# Mutating a nanobody against a Burkholderiales addiction module antidote protein

Target sequence: MKHTDWLNNKLKDDNFAAQYLTQAAQDLEPAVFIAALRHVVDARGGLAKVADVGNLSKASLYKAIPHSGQGNPTARTMFAALRASGLNLTFSAATQ

Starting nanobody, numbered sequentially along the chain: EVQLVESGGGLVQAGGSLRLSCVASGITYGELAMAWYRQPPGNERDWVATILQGNTYYADSVKGRFTVSRDNAKNTLYLQMNSLEPEDTATYYCWDLIRDIWGQGTLVTVSS

Predicted structure:
Amino acid sequence: MKHTDWLNNKLKDDNFAAQYLTQAAQDLEPAVFIAALRHVVDARGGLAKVADVGNLSKASLYKAIPHSGQGNPTARTMFAALRASGLNLTFSAATQ
Amino acid sequence: EVQLVESGGGLVQAGGSLRLSCVASGITYGELAMAWYRQPPGNERDWVATILQGNTYYADSVKGRFTVSRDNAKNTLYLQMNSLEPEDTATYYCWDLIRDIWGQGTLVTVSS
């Protein structure tokens, strides 16, 4: 099984996708999280589903959450992507 | 920025053991989310094992024989390979599944 197929299959699992994004969010570079979000979206319905859920254009989504992570999504776009992917955003206190 | 370097490969007889290492440089935050893949001669690269958020995952062909672990303080991923078989002969690669970065690989040859 090619590595891209393995990751795409694992990202369909709710707990794995949540852990993947949680890990990516720990990086200080925002592009790491944005790229990870795009991988999760691709595994869980694609940009078409995000566009539908968030009432957004696919063209704007390609620019906002590119595979390179070199985008600047609005909070609205990020929440739409998470909602379309079936994921919740939660917060915890930072630990040292 | 991030670089991965594998080591520990070599020639070993069937039934033997090896431990592979993958050192990550350029990472400034402590947890590793990494995988091992292998490419047998003349074949495609196959998934072996993954560690993410303290959870480990293994291909069926290596369960019970291989163990993945990490040392976050040293930015190092390990693959302990026991009960090696000739079918385990491959170039082993580490992969950062968050950043999509590969190492150069280390060759493992298991002789009968």
């Amino acid at each position: 099984m090619k590595h891209t197929d393995w990751l795409n299959n694992k990202l369909k699992d709710d707990n794995f996708a949540a852990q993947y994004l949680t890990q990516a969010a720990q990086d200080l570079e925002p592009a790491v999280f944005i790229a990870a979000l795009r991988h999760v979206v691709d595994a869980r319905g694609g940009l078409a589903k995000v566009a539908d859920v968030g009432n957004l254009s696919k063209a704007s989504l390609y620019k906002a959450i590119p595979h390179s992570g070199q985008g600047n999504p609005t909070a609205r776009t990020m929440f739409a992507a998470l909602r379309a992917s079936g994921l919740n955003l939660t917060f915890s206190a930072a630990t040292q | 920025e991030v670089q991965l370097v594998e080591s520990g490969g070599g020639l070993v007889q069937a039934g033997g053991s090896l431990r592979l290492s993958c050192v990550a440089s350029g990472i400034t935050y402590g947890e590793l989310a990494m995988a091992w893949y292998r490419q047998p001669p003349g074949n495609e690269r196959d998934w072996v094992a993954t560690i993410l958020q303290g959870n480990t995952y293994y291909a069926d062909s290596v369960k019970g024989r291989f163990t993945v672990s990490r040392d976050n303080a040293k930015n190092t991923l390990y693959l302990q390979m026991n009960s090696l078989e000739p079918e385990d002969t491959a170039t082993y690669y580490c992969w950062d599944l968050i950043r999509d970065i590969w190492g150069q690989g280390t060759l493992v040859t298991v002789s009968s």

All structures and binding effects here are computed estimates, untested by experiment.

## Q53R/I98L

Would Q53R/I98L bind better or worse than the starting nanobody?

Prediction: Better, and it becomes the parent. In CDR2, Q53 hydrogen-bonds to target Q23. The longer R53 bonds to target Q19 and Q26 instead and reaches T22. In CDR3, L98 keeps isoleucine's contacts with target Y20, Q23 and A24 and adds V32. Either extension could help.

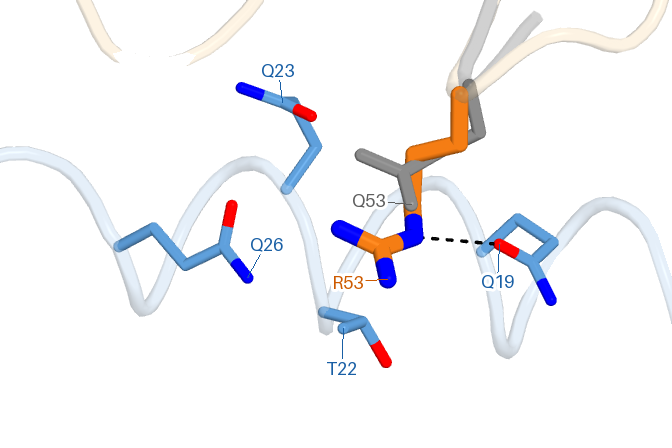
Q53R beside target Q19, T22, Q23 and Q26, with the old side chain gray, the new one orange and the target's residues blue. Dashes in these pictures mark polar contacts in a single prediction; the description keeps to bonds found in a majority of the models.

## L52V/L98I

Is L52V/L98I affinity-enhancing, affinity-reducing or neutral?

Prediction: Affinity-reducing, so the parent stays. L52 in CDR2 lies against target F16, Q19, Y20 and Q23, and the shorter valine loses the last two. I98 trades target Q23 for A36. Thinner packing at 52 is a plausible cause.

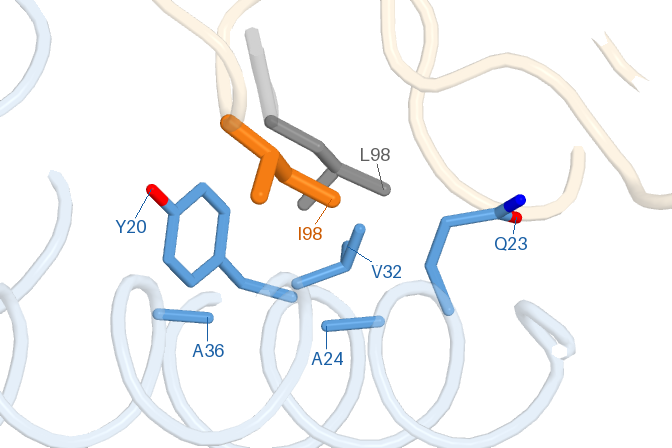
L98I beside target Y20, Q23, A24, V32 and A36.

## Y29S/L98Y

Does Y29S/L98Y at least match the parent?

Prediction: Yes, it surpasses the parent and replaces it. Y98 gives up leucine's contact with target Q23 but adds A36 and hydrogen-bonds to the backbone of Y20 and A24. A ring with a hydroxyl seems to suit this nonpolar patch with accessible backbone. In CDR1, Y29 has no steady contact, and S29 only grazes target D27.

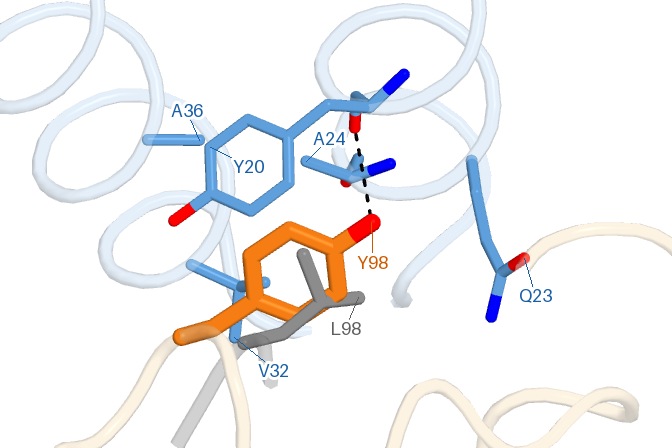
L98Y beside target Y20, Q23, A24, V32 and A36.

## S29D/Y98K

Would S29D/Y98K hurt the nanobody's grip?

Prediction: Yes, severely, and it is discarded. K98 forms a salt bridge with target D27 but loses tyrosine's hydrogen bonds and its packing on Y20 and A36, apparently a poor exchange. D29 touches target L28, bringing negative charge near that acidic loop.

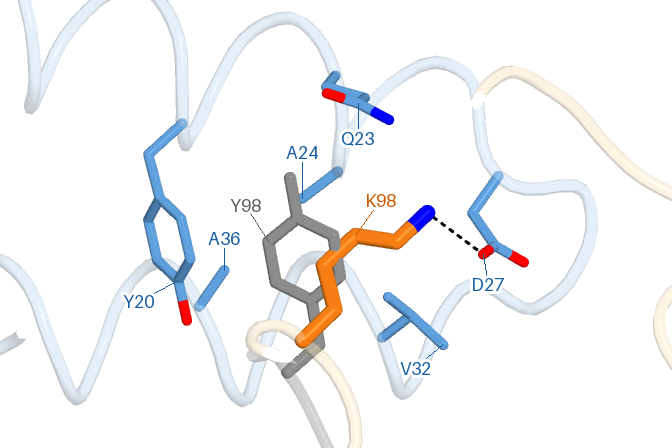
Y98K beside target Y20, Q23, A24, D27, V32 and A36.

## L52I/W95I

Would L52I/W95I bind better or worse than the parent?

Prediction: Far worse, so the parent stands. I52 loses target Q19 and Q23. In CDR3, W95 covers target H3, T4 and L7, whereas isoleucine reaches only H3. Both mutations shrink the contact surface, which probably explains the drop.

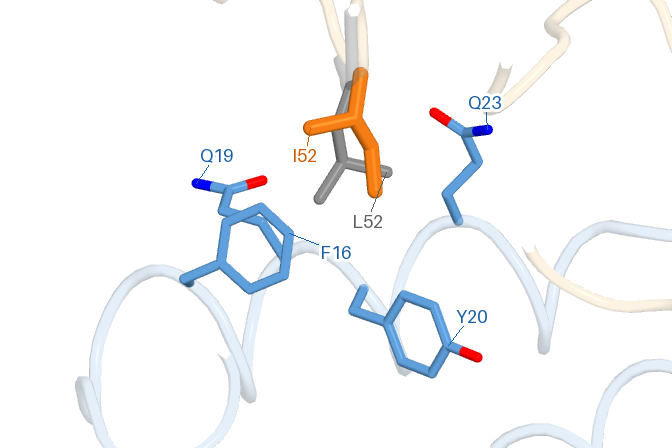
L52I beside target F16, Q19, Y20 and Q23.

## T50D/R53I

Does T50D/R53I enhance affinity, reduce it or leave it unchanged?

Prediction: It reduces affinity sharply and is dropped. Like threonine, D50 in CDR2 sits against target W6, but a charge beside that ring may be costly. I53 preserves arginine's packing yet loses its hydrogen bond to target Q19. Binder E31 and Y37 also lose hydrogen bonds.

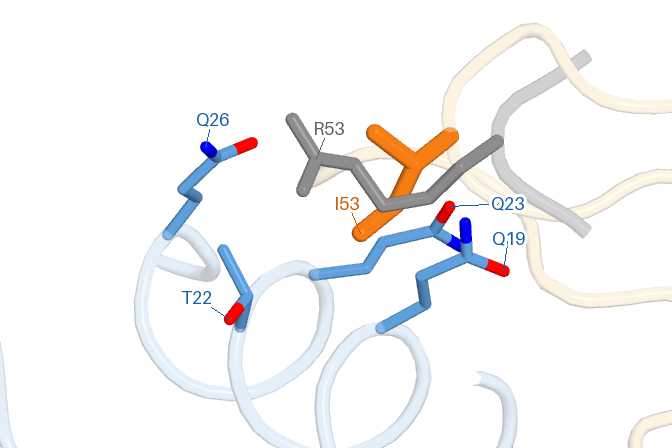
R53I beside target Q19, T22, Q23 and Q26.

## T50S/D100Y

Is T50S/D100Y at least as good as the parent?

Prediction: Yes, it is better and becomes the new parent. S50 still touches target W6. In CDR3, aspartate's hydrogen bond to target H3 gives way to tyrosine packing on T4, L7 and H39, and binder R99 gains a salt bridge with target E29. The added ring may drive the gain, though neither mutation is tried alone.

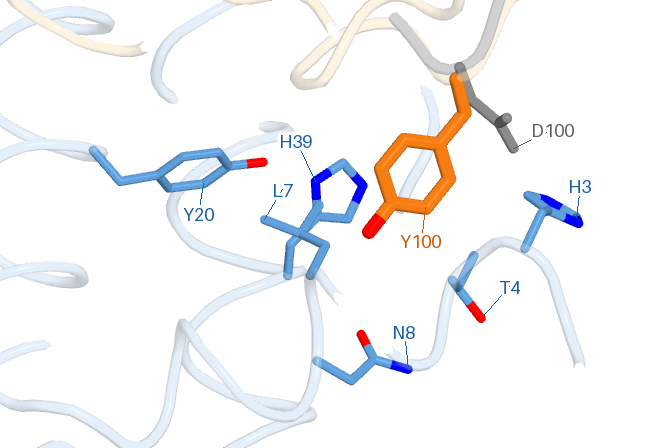
D100Y beside target H3, T4, L7, N8, Y20 and H39.

## A33P/Y98L

Would A33P/Y98L weaken binding?

Prediction: No, binding should hold about steady, and the parent is kept. L98 loses tyrosine's hydrogen bonds and its contact with target A36. In CDR1, P33 rests on target Q23, which alanine only brushes. The effects may cancel, or both may be small.

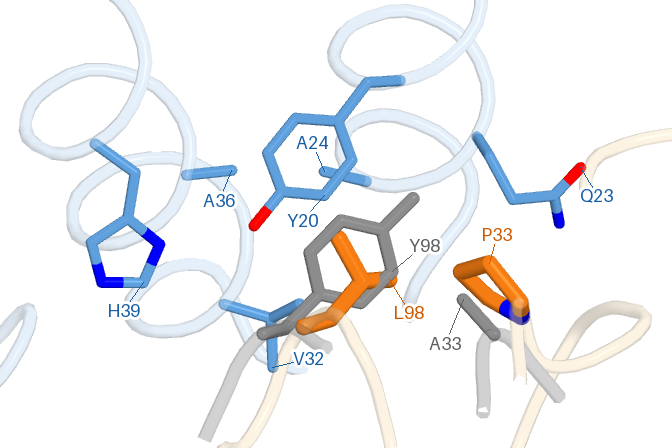
Y98L and A33P with target Y20, Q23, A24, V32, A36 and H39.

## R53W/Y100N

Would R53W/Y100N bind more or less tightly than the parent?

Prediction: Far less tightly, so it is set aside. W53 reaches target F16 and Y20 but loses arginine's hydrogen bonds to Q19 and Q23. N100 makes no steady contact, giving up tyrosine's hold on target T4, L7 and H39. Either loss could matter.

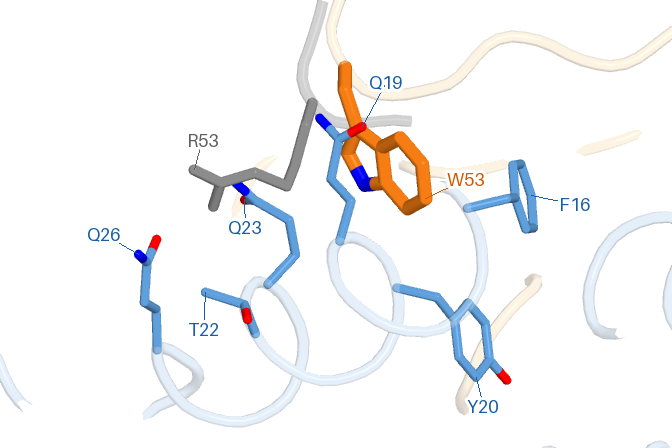
R53W beside target F16, Q19, Y20, T22, Q23 and Q26.

## S29P/Y57R

Is S29P/Y57R enhancing, reducing or neutral for affinity?

Prediction: Strongly reducing, and the parent remains. In the parent, S29 hydrogen-bonds to the backbone of target L28, and Y57 in CDR2 lies against target W6, K10 and F16. Proline lacks serine's hydroxyl, and arginine might repel K10. The variant cannot be placed reliably on the target, so these reasons are conjecture.

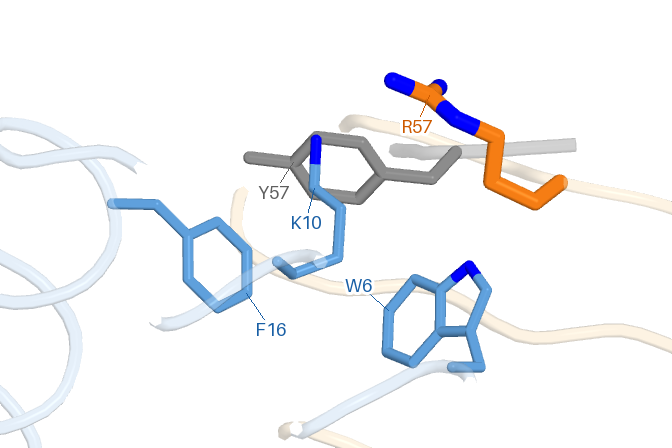
Y57R with target W6, K10 and F16.

## S50N/L97I

Does S50N/L97I clear the bar set by the parent?

Prediction: No, it falls far short and is dropped. The parent's S50 touches target W6, and its L97 in CDR3 makes a backbone hydrogen bond with target Y20. Asparagine may crowd W6, but the variant's binding position is too uncertain to assign new contacts.

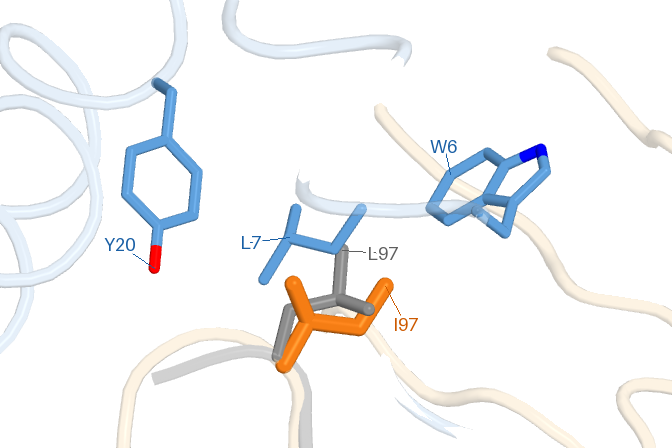
L97I with target W6, L7 and Y20.

## Y57F/L97D

Would Y57F/L97D loosen the nanobody's hold?

Prediction: Yes, so the parent is retained. F57 keeps tyrosine's contacts with target W6, K10 and F16. D97 keeps the backbone bond to target Y20 but puts a charge against nonpolar L7, while binder W95 loses target T4 and L7. This suggests aspartate is the larger problem.

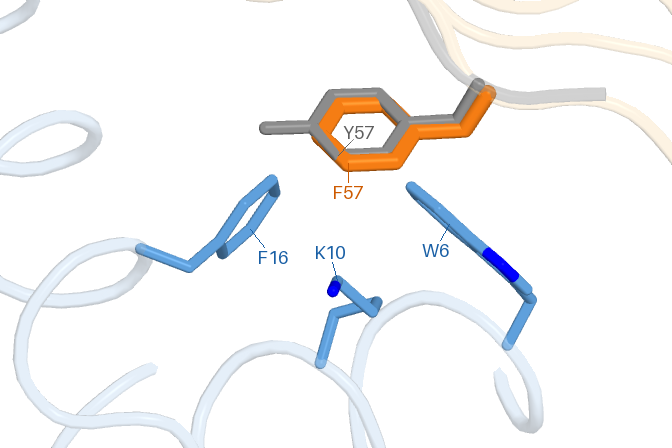
Y57F beside target W6, K10 and F16.

## A33H/L52V

Would A33H/L52V bind better or worse than the parent?

Prediction: Much worse, and it is not kept. V52 gains target W6 but loses Q19, Y20 and Q23. H33 presses on target Q23 more than alanine does, and binder E31 and R53 lose their backbone bonds to that residue. Crowding may compound the lost packing.

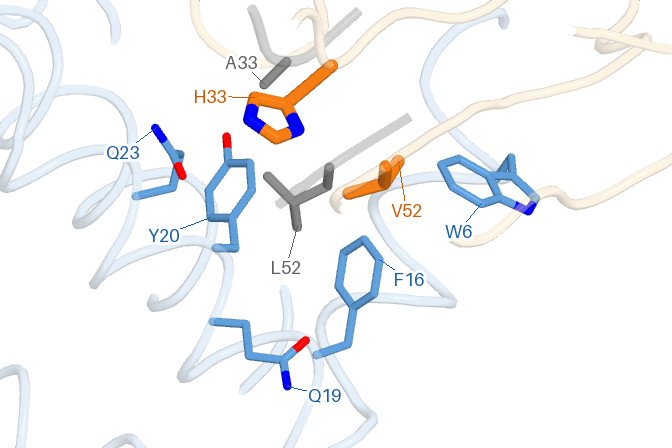
L52V and A33H with target W6, F16, Q19, Y20 and Q23.

## S29D/L52Y

How does S29D/L52Y classify: affinity-enhancing, affinity-reducing or neutral?

Prediction: Strongly affinity-reducing, leaving the parent in place. D29 loses serine's hydrogen bond to target L28. Y52 bonds to the backbone of target Q19 and Y20 but no longer packs on Q19 or Q23, and binder R53 loses target T22. The ring may be too bulky here.

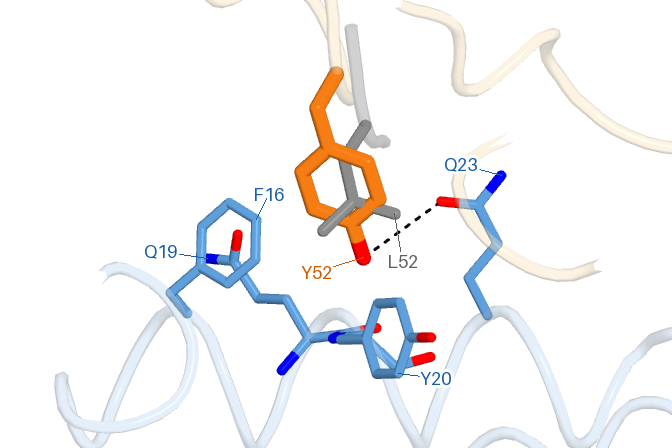
L52Y beside target F16, Q19, Y20 and Q23.

## L97I/Y98V

Does L97I/Y98V equal or beat the parent?

Prediction: No, it falls short and is discarded. I97 keeps the backbone bond to target Y20 and adds packing there. V98 loses tyrosine's hydrogen bonds and seems too short to reach target V32 and A36. Since I97 can settle at the interface here, N50 is the likelier culprit in S50N/L97I.

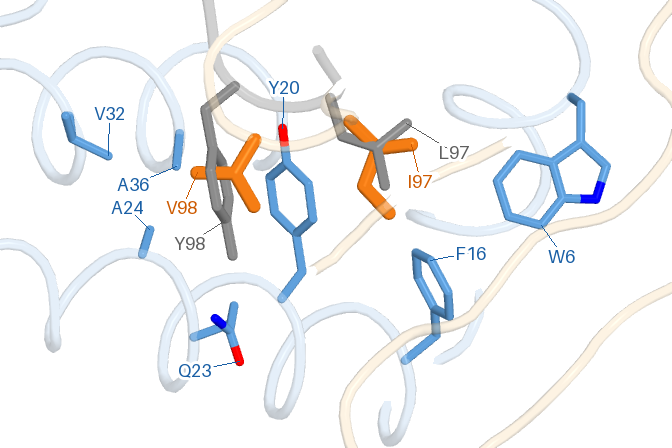
Y98V and L97I with target W6, F16, Y20, Q23, A24, V32 and A36.

## A33Q/Y98W

Would A33Q/Y98W hurt binding?

Prediction: Yes, greatly, so the parent stays. Glutamine adds bulk where A33 skims target Q23, and tryptophan replaces the tyrosine fitted against target Y20, A24, V32 and A36. Either could overfill its site, but no dependable bound arrangement emerges to show this.

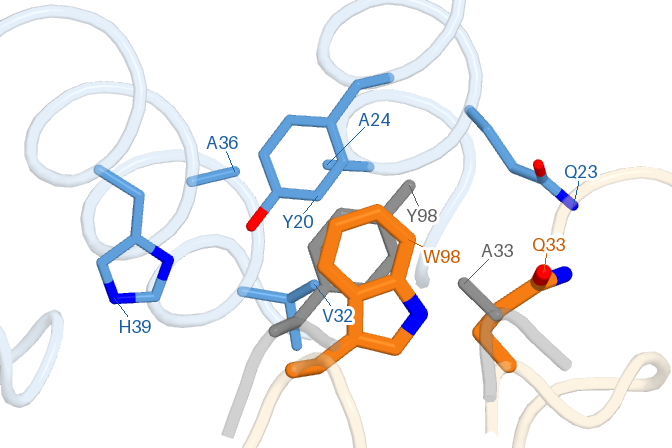
Y98W and A33Q with target Y20, Q23, A24, V32, A36 and H39.

## What the target wants from a binder

The best design carries Y29S/T50S/Q53R/I98Y/D100Y. It is predicted to bind far better than the starting nanobody, with a confidently modeled interface.

Final sequence: EVQLVESGGGLVQAGGSLRLSCVASGITSGELAMAWYRQPPGNERDWVASILRGNTYYADSVKGRFTVSRDNAKNTLYLQMNSLEPEDTATYYCWDLYRYIWGQGTLVTVSS

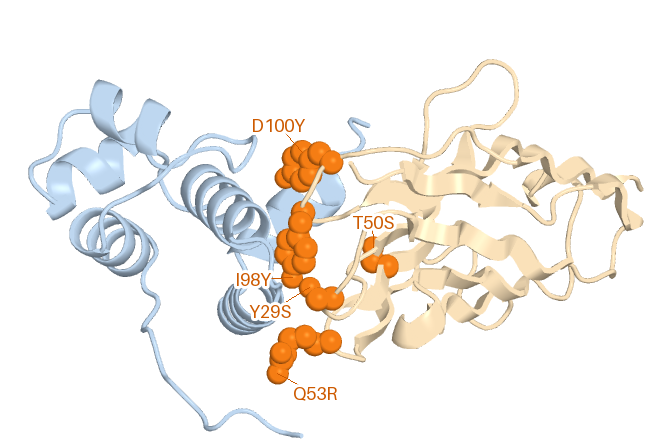
The final complex, with the target pale blue, the binder pale orange and side chains that differ from the start as orange spheres.

Because mutations come in pairs, individual preferences are inferences. The predictions favor aromatic cover for the target's N-terminal region: binder Y37, W95 and W102 on target H3, binder W47 and Y57 on target W6, and binder Y100 on target T4, L7 and H39.

Along the target helix bearing F16, Q19, Y20 and Q23, they favor leucine at binder position 52 and a long hydrogen-bond donor, arginine, at 53. Position 98 needs enough reach to span target Y20, A24 and V32. Tyrosine serves well, as does leucine paired with P33. Small, uncharged serine suits positions 29 and 50, while binder R99 complements target D27 and E29.

The predictions disfavor variants with aspartate at binder positions 29, 50 or 97, asparagine at 50, or histidine or glutamine at 33. They also argue against valine, isoleucine or tyrosine at 52, lysine, valine or tryptophan at 98, and giving up R53 or the rings at 57, 95 and 100.